Mutating a nanobody against 30S ribosomal protein S2

The target is 30S ribosomal protein S2, or possibly a single domain of it. Its site combines a strand running from Lys31 to Ser37, a neighbouring strand carrying Val45 and Arg47, and loops around Glu17 and Gly57. All structures and binding outcomes here are computed rather than measured.

Target sequence: MEAKFNRGDIVRILSNEVQPQYVGKIGRISKVYPSYSEKLGNSFVYRVNVGGKLLQGVACERDIELTNK

Starting nanobody: DVQLVESGGGLVNPGGSLRLSCAASGRTLSTHPVGWFRQAPGKEREFVVAIYGDIIILDAVSLEGRFTISRDNAKNTVYLQINSLRPEDTAVYYCASTKNKYSSGFFEVSEFDYWGQGTLVTVSS

Predicted structure:
């Protein structure tokens, strides 16, 4: 199973309940982890860096989208 | 005052299984990230697996399927089931948790605030 996003990808943050001030911002994937939950099954979670700051926690696939910027 | 106590380590043959326990006091484990780390002789402490809410986070694909983390909220305890044990799994295993509910640090030693004393797992060769 392959991750939808890779380290280094430029993404836009679609949602973040913990740090909502980052919604709409552009970040970079700094790390990708395999994950499991009963709701989502096997998947991946992501650490995201915005402007040199690593955002708290991890992003799920639905929390981010790939961008060309 | 948060305390974590690991147990369940021991000597096992290759291919065997162990279940490690991490019992907590001074904190409800289900509200914070809990990770398992291990330190083999002569190596640095390394991340194995973590649980955060309903999400399990894994270190690497090579460990997938052999290591299963679970949580018993009634006992305030997190378990690590290790199957198909190999000699290279020999290490002291530590459980750890964080000070903040959603702070970063699931995956690096420096980002965890509370640590148990460790439990030794030895896999004979």

Residues are numbered sequentially along each chain, without an antibody scheme. In the binder's CDR2, Ile56 and Leu58 form backbone hydrogen bonds with target Tyr36 and Pro34, while Ile57 rests on Tyr33. In CDR3, Tyr102 touches target Val18 and Gln56, Phe106 touches Gly57 and Val58, and Phe107 touches Tyr33. Each round makes one mutation to the binder's baseline, the best design so far.

With Ile56Tyr, binding is expected to decrease relative to the baseline. The isoleucine lies against target Tyr36 and pairs with its backbone. The variant cannot be placed reliably on the target, so poor accommodation of the ring is only an inference.

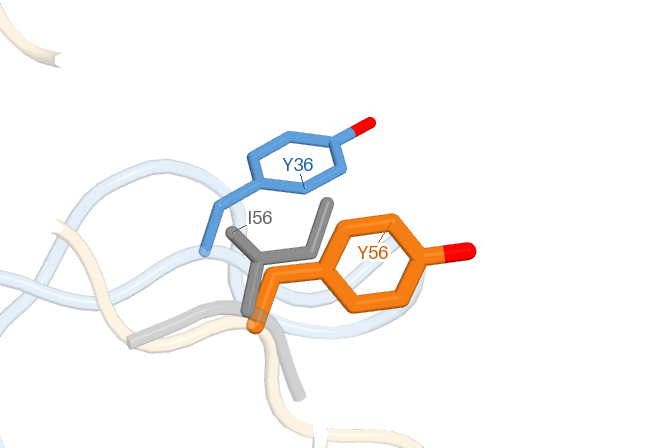
Ile56Tyr beside target Tyr36, with the old side chain gray, the new one orange and target residues blue. Each close-up shows one of several predicted models, with close polar atoms joined by dashes; the text goes by what most predictions agree on, which may be fewer bonds.

As long as Phe106Thr is included, the binder is predicted to underperform the baseline. The phenylalanine covers target Gly57 and Val58, and no dependable pose emerges with threonine, which may be too small to cover that surface.

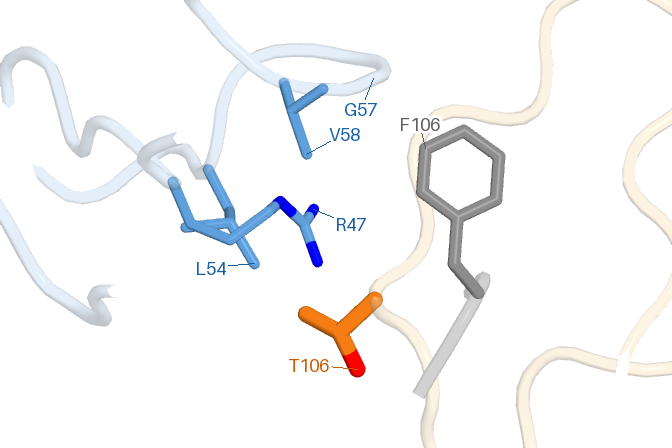
Phe106Thr, laid onto the earlier pose, with target Arg47, Leu54, Gly57 and Val58.

Carrying Phe106Arg, the binder is modelled to bind less readily. Its placement is uncertain. Arginine has length, but a flexible, charged chain is probably a poor substitute for a nonpolar ring on Gly57 and Val58.

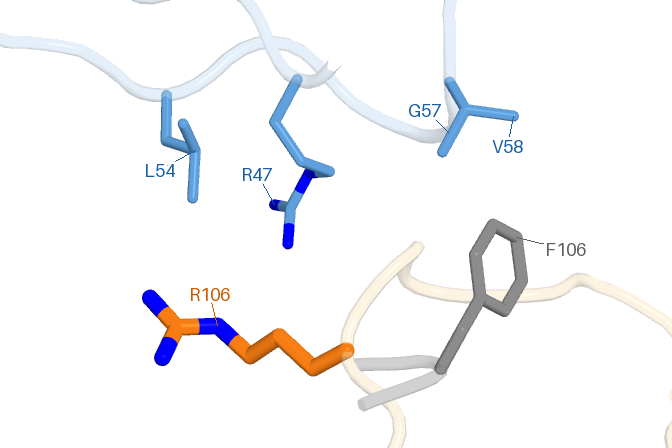
Phe106Arg with target Arg47, Leu54, Gly57 and Val58.

Once Ile56Phe is introduced, predicted binding falls. As with tyrosine, no trustworthy pose results. Both rings fare worse than isoleucine beside target Tyr36, which points to shape rather than the hydroxyl.

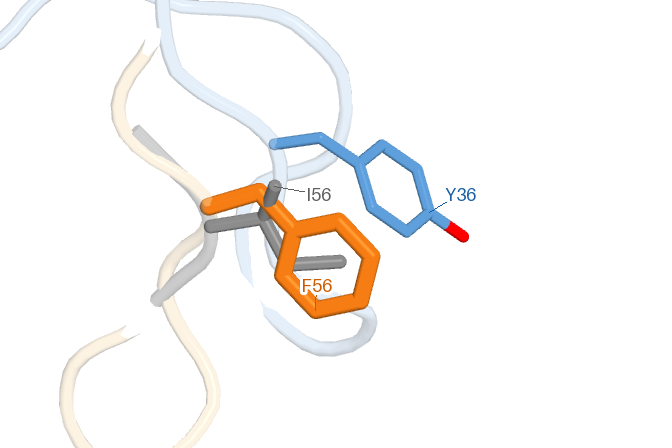
Ile56Phe beside target Tyr36.

With Phe106Gln in place, the binder is expected to trail the baseline. The model again fails to settle on a pose. Glutamine is neutral, so the loss of the ring over target Gly57 and Val58 seems a likelier common cause than charge.

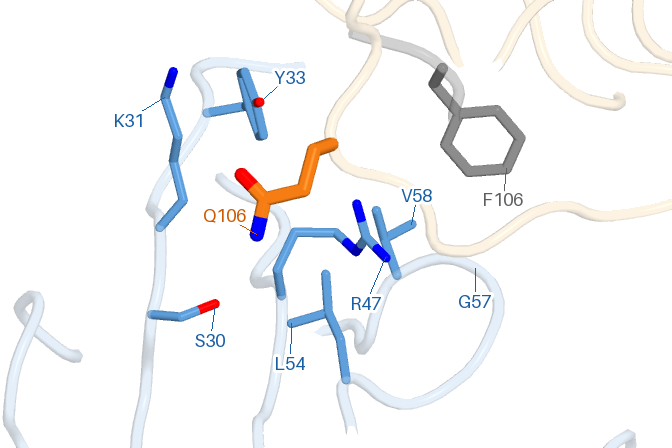
Phe106Gln, laid onto the earlier pose, with target residues including Arg47, Gly57 and Val58.

Bearing Leu58Pro, the binder engages the target less readily in the prediction. Leucine sits on target Pro34 and hydrogen-bonds to its backbone, whereas the variant has no reliable placement. Proline lacks an amide hydrogen and restricts the chain, either of which could upset strand pairing.

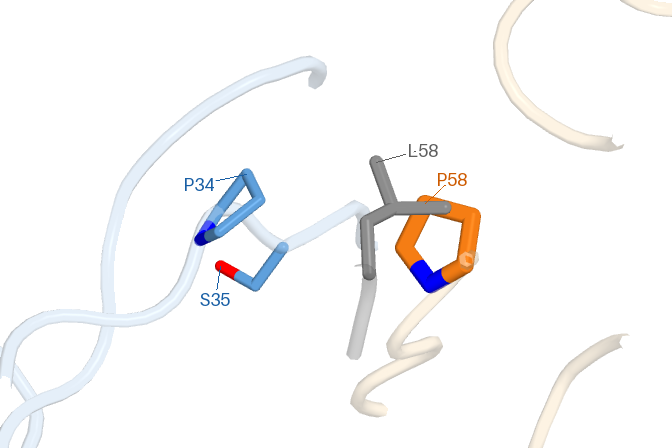
Leu58Pro with target Pro34 and Ser35.

With Leu58Tyr, binding is expected to increase, and this becomes the baseline. Tyrosine keeps both the backbone bond and the packing at target Pro34, and aromatic rings often stack well on proline. The binder's framework also joins in, with Phe47 reaching target Tyr33 and Val61 reaching Pro34, although Tyr102 leaves Gln56.

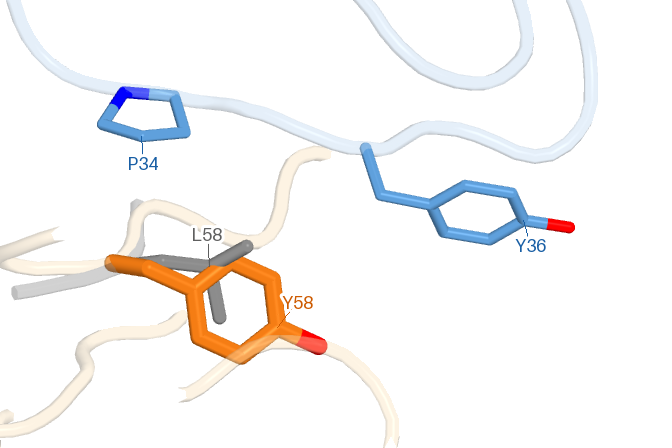
Leu58Tyr with target Pro34 and Tyr36.

As long as Phe107Val is included, the binder is predicted to outbind the baseline, so the mutation is kept. In the Tyr58 design, the phenylalanine leans on target Arg47, while valine contacts Tyr33, Arg47 and Val58 together. The pose shifts, bringing binder Tyr102 against target Glu17 and letting the backbones of Ser103 and Ser104 hydrogen-bond to it. Binder Ile56 stops packing on Tyr36, and Val61 leaves Pro34. The smaller side chain may let CDR3 seat more snugly.

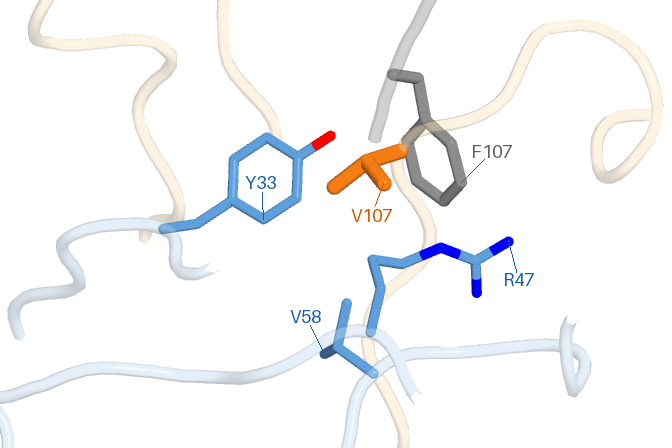
Phe107Val with target Tyr33, Arg47 and Val58.

Carrying Glu111Lys, the binder is modelled to bind far less readily. The glutamate forms a salt bridge with target Arg47, touches Gln56 and hydrogen-bonds to the Gly57 backbone. Lysine holds no lasting contact, plausibly because Arg47 repels it. The pose moves, giving Ile56 and Phe106 new packing but pulling Tyr102 and Ser103 off target Glu17.

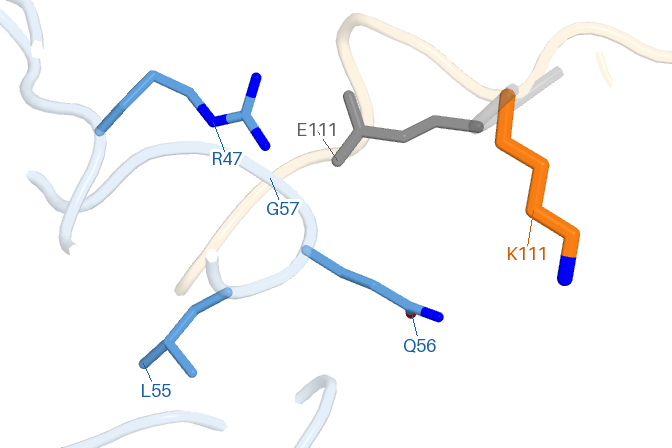
Glu111Lys with target Arg47, Leu55, Gln56 and Gly57.

Once Gly105Ser is introduced, expected binding decreases. Serine preserves the glycine's backbone hydrogen bond with target Val58, but binder Tyr102 and the backbones of Ser103 and Ser104 lose their hold on Glu17. The cost seems to arise in the neighbouring loop, with no new contact to offset it.

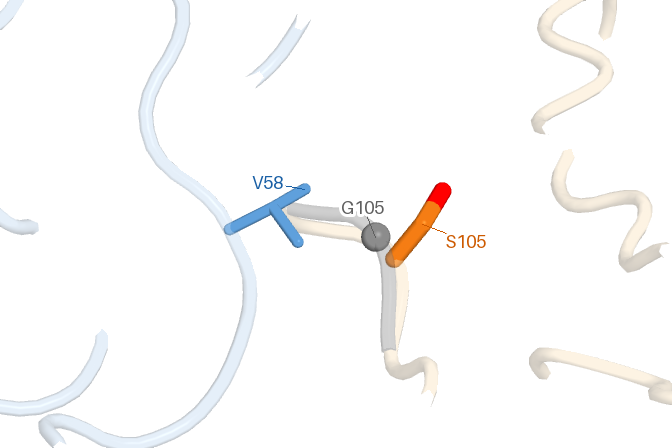
Gly105Ser beside target Val58.

With Phe106Trp in place, the binder is predicted to fall far short of the baseline. Phenylalanine now lies on target Val18 and Gly57, while tryptophan finds no consistent contact, and the same Glu17 interactions disappear. The double ring is probably too large, so aromatic character alone is not enough.

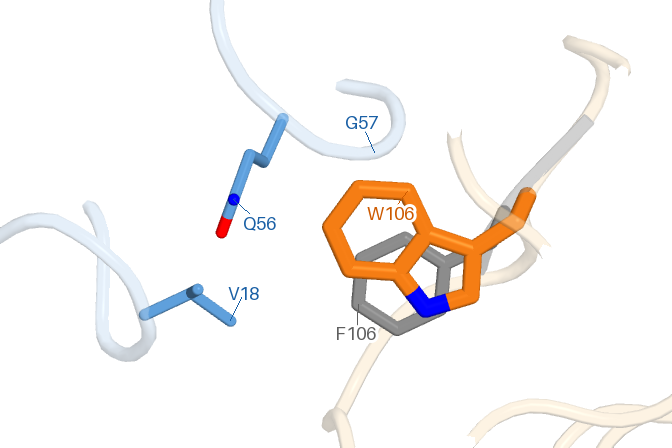
Phe106Trp with target Val18, Gln56 and Gly57.

Bearing Tyr102Ile, the binder is computed to bind more readily, making this the new baseline. The tyrosine rests on target Glu17 and Val18, yet isoleucine has no stable target contact. Binder Ser104 exchanges its bonds to Glu17 for one to the Val58 backbone, Ser103 loses its backbone bond to Glu17, and Val61 returns to Pro34. The contacts do not clearly explain the gain.

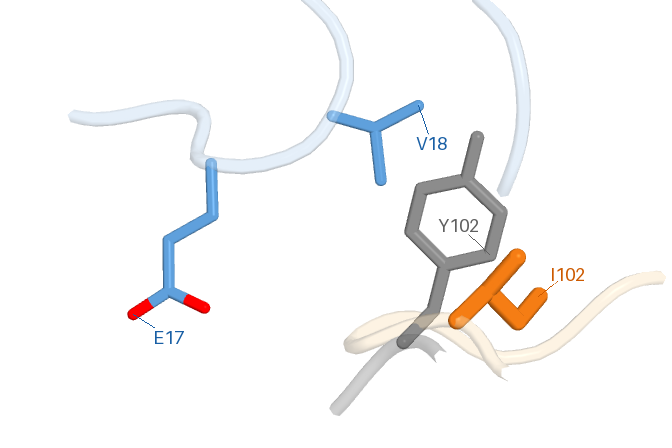
Tyr102Ile with target Glu17 and Val18.

With Gly105Phe, binding is expected to stay about level, and the glycine is retained. Phenylalanine keeps the backbone bond to target Val58 and adds packing on Val58 and Cys60, while binder Phe106 gains Gln56. However, Ser103 loses its remaining bond to Glu17, and Ser104 its bond to Val58. These changes may cancel, and they suggest that bulk was not serine's problem here.

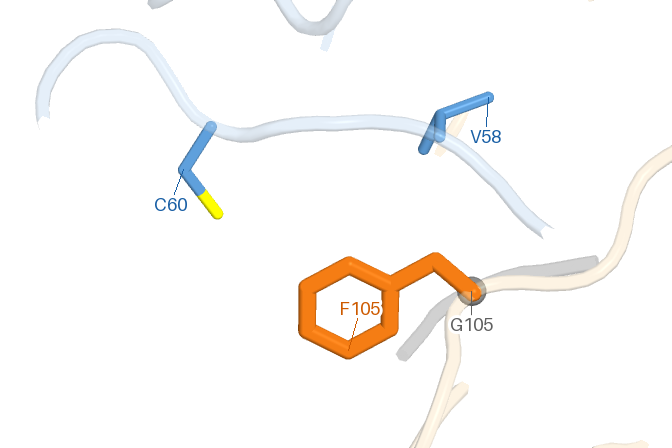
Gly105Phe with target Val58 and Cys60.

As long as Asp59Tyr is included, the binder is predicted to underperform the baseline by a wide margin. The aspartate in CDR2 forms a salt bridge with target Lys31, which a neutral tyrosine cannot reproduce. No credible pose remains, suggesting that this charge pair helps position the binder.

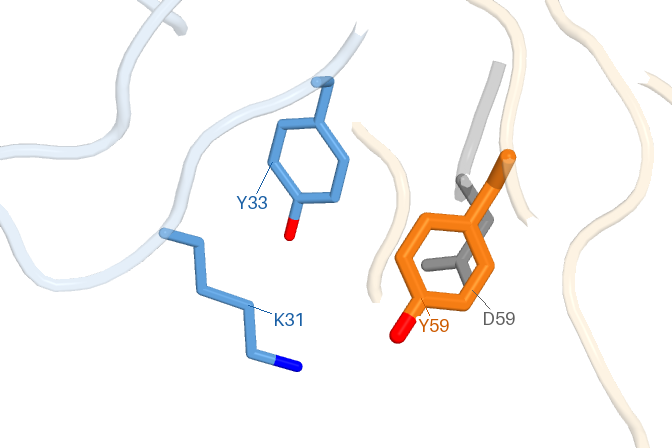
Asp59Tyr with target Lys31 and Tyr33.

Carrying Tyr58Pro, the binder is modelled to bind much less readily. The tyrosine's packing and backbone bond at target Pro34 give way to an unresolved placement. Proline has now fared worse than both leucine and tyrosine, consistent with a need for an ordinary strand backbone.

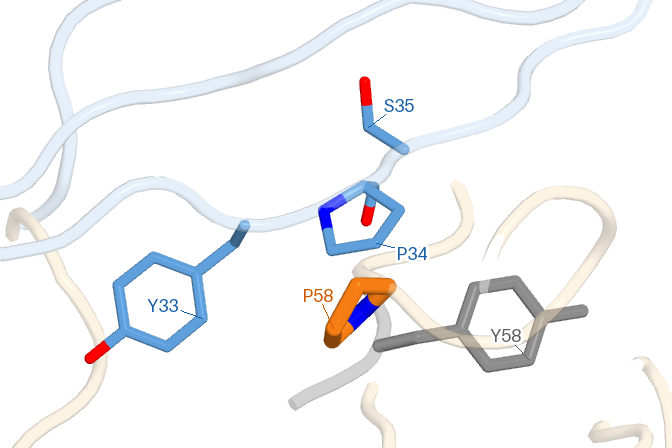
Tyr58Pro, laid onto the earlier pose, with target Tyr33, Pro34 and Ser35.

Once Asp54Leu is introduced, predicted binding declines. The aspartate only grazes target Tyr36, Ser37 and Glu38, and leucine is similarly peripheral, brushing the first two. Binder Val61 slips off Pro34, but these marginal contacts leave the decline largely unexplained.

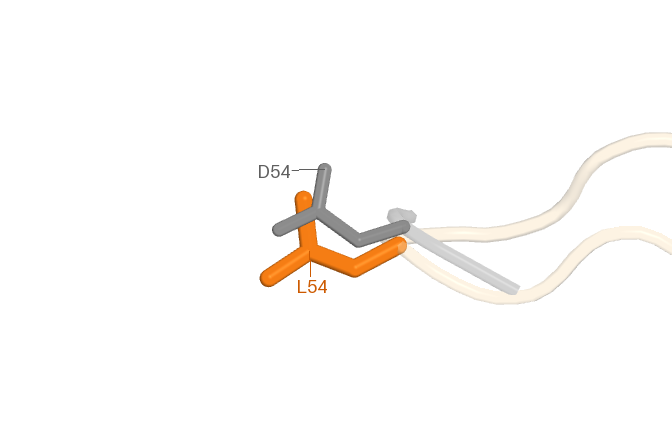
Asp54Leu, with no target residue close enough to be drawn.

With Glu108Ser in place, the binder is expected to lag far behind the baseline. The glutamate lies along target Arg47 and forms a salt bridge with it, whereas the short, neutral serine merely skims Gly57. Binder Glu111 is still present, so one acidic partner for Arg47 appears insufficient.

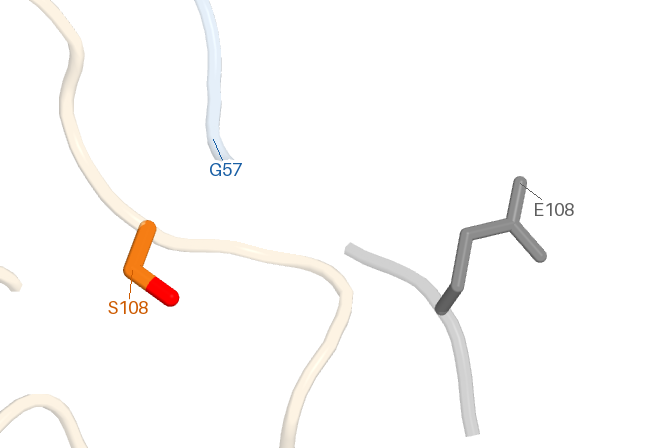
Glu108Ser beside target Gly57, with the old binder laid onto the new pose.

Bearing Ile57Leu, the binder is computed to bind far less readily. Isoleucine contacts target Tyr33 and Val45, while leucine keeps Val45 but trades Tyr33 for Ser35. Binder Val61 also leaves Pro34. Since the two residues are isomers, the position of the branch probably matters, both for reaching Tyr33 and for favouring a strand conformation.

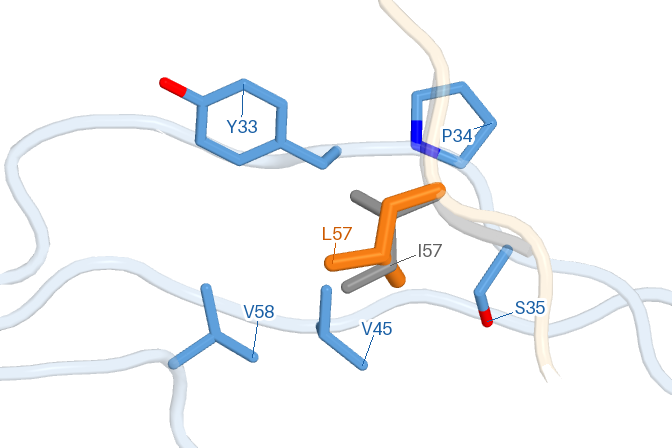
Ile57Leu with target residues including Tyr33, Ser35 and Val45.

With Phe106Tyr, binding is expected to track the baseline closely, and phenylalanine stays. Both rings rest on target Gly57, though binder Tyr58 loses its packing on Pro34. The hydroxyl seems tolerated without adding anything, which fits a preference for a single six-membered ring.

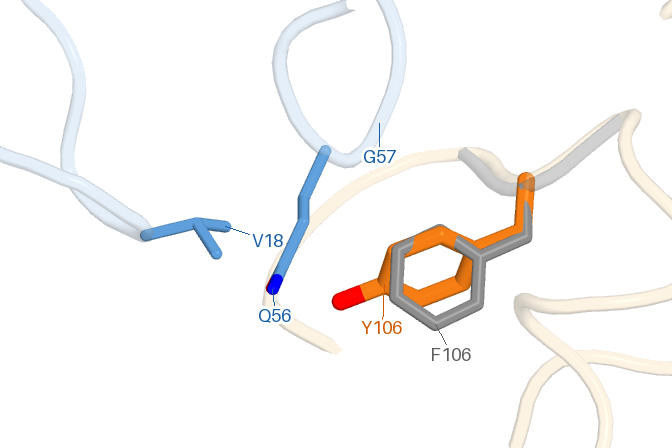
Phe106Tyr with target Val18, Gln56 and Gly57.

The best design overall combines Leu58Tyr, Phe107Val and Tyr102Ile. It is predicted to bind far better than the starting nanobody, with moderate confidence in the modelled interface.

Final nanobody: DVQLVESGGGLVNPGGSLRLSCAASGRTLSTHPVGWFRQAPGKEREFVVAIYGDIIIYDAVSLEGRFTISRDNAKNTVYLQINSLRPEDTAVYYCASTKNKISSGFVEVSEFDYWGQGTLVTVSS

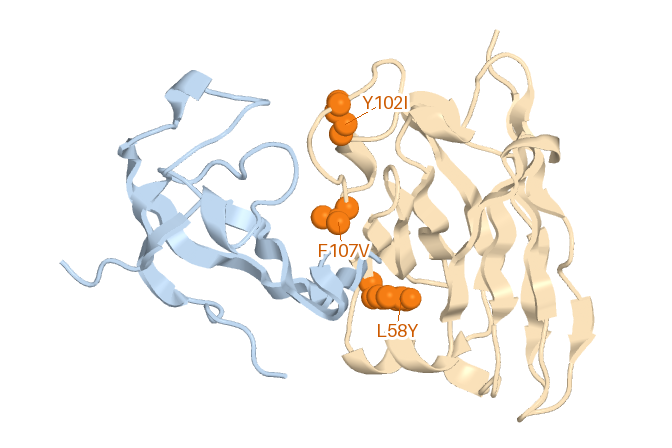
The final complex, with the target pale blue, the binder pale orange and side chains that differ from the start as orange spheres.

The predictions favor a binder that pairs with this target's backbone in two places, through positions 56 and 58 at target Tyr36 and Pro34, and through position 105 at Val58. In CDR2 they prefer isoleucine at 56 and 57 and tyrosine at 58, with framework Phe47 and Val61 adding packing on target Tyr33 and Pro34. In CDR3 they prefer phenylalanine or tyrosine at 106 over target Gly57, a compact valine at 107 against Tyr33 and Val58, and glycine or phenylalanine at 105. Isoleucine is preferred to tyrosine at 102, though it makes no steady contact. Acidic side chains are favored opposite the target's positive charges, with Asp59 facing Lys31 and both Glu108 and Glu111 facing Arg47.

The same predictions argue against replacing those acids, and against leucine at 54 or 57, aromatic rings at 56, proline at 58, serine at 105, and threonine, glutamine, arginine or tryptophan at 106.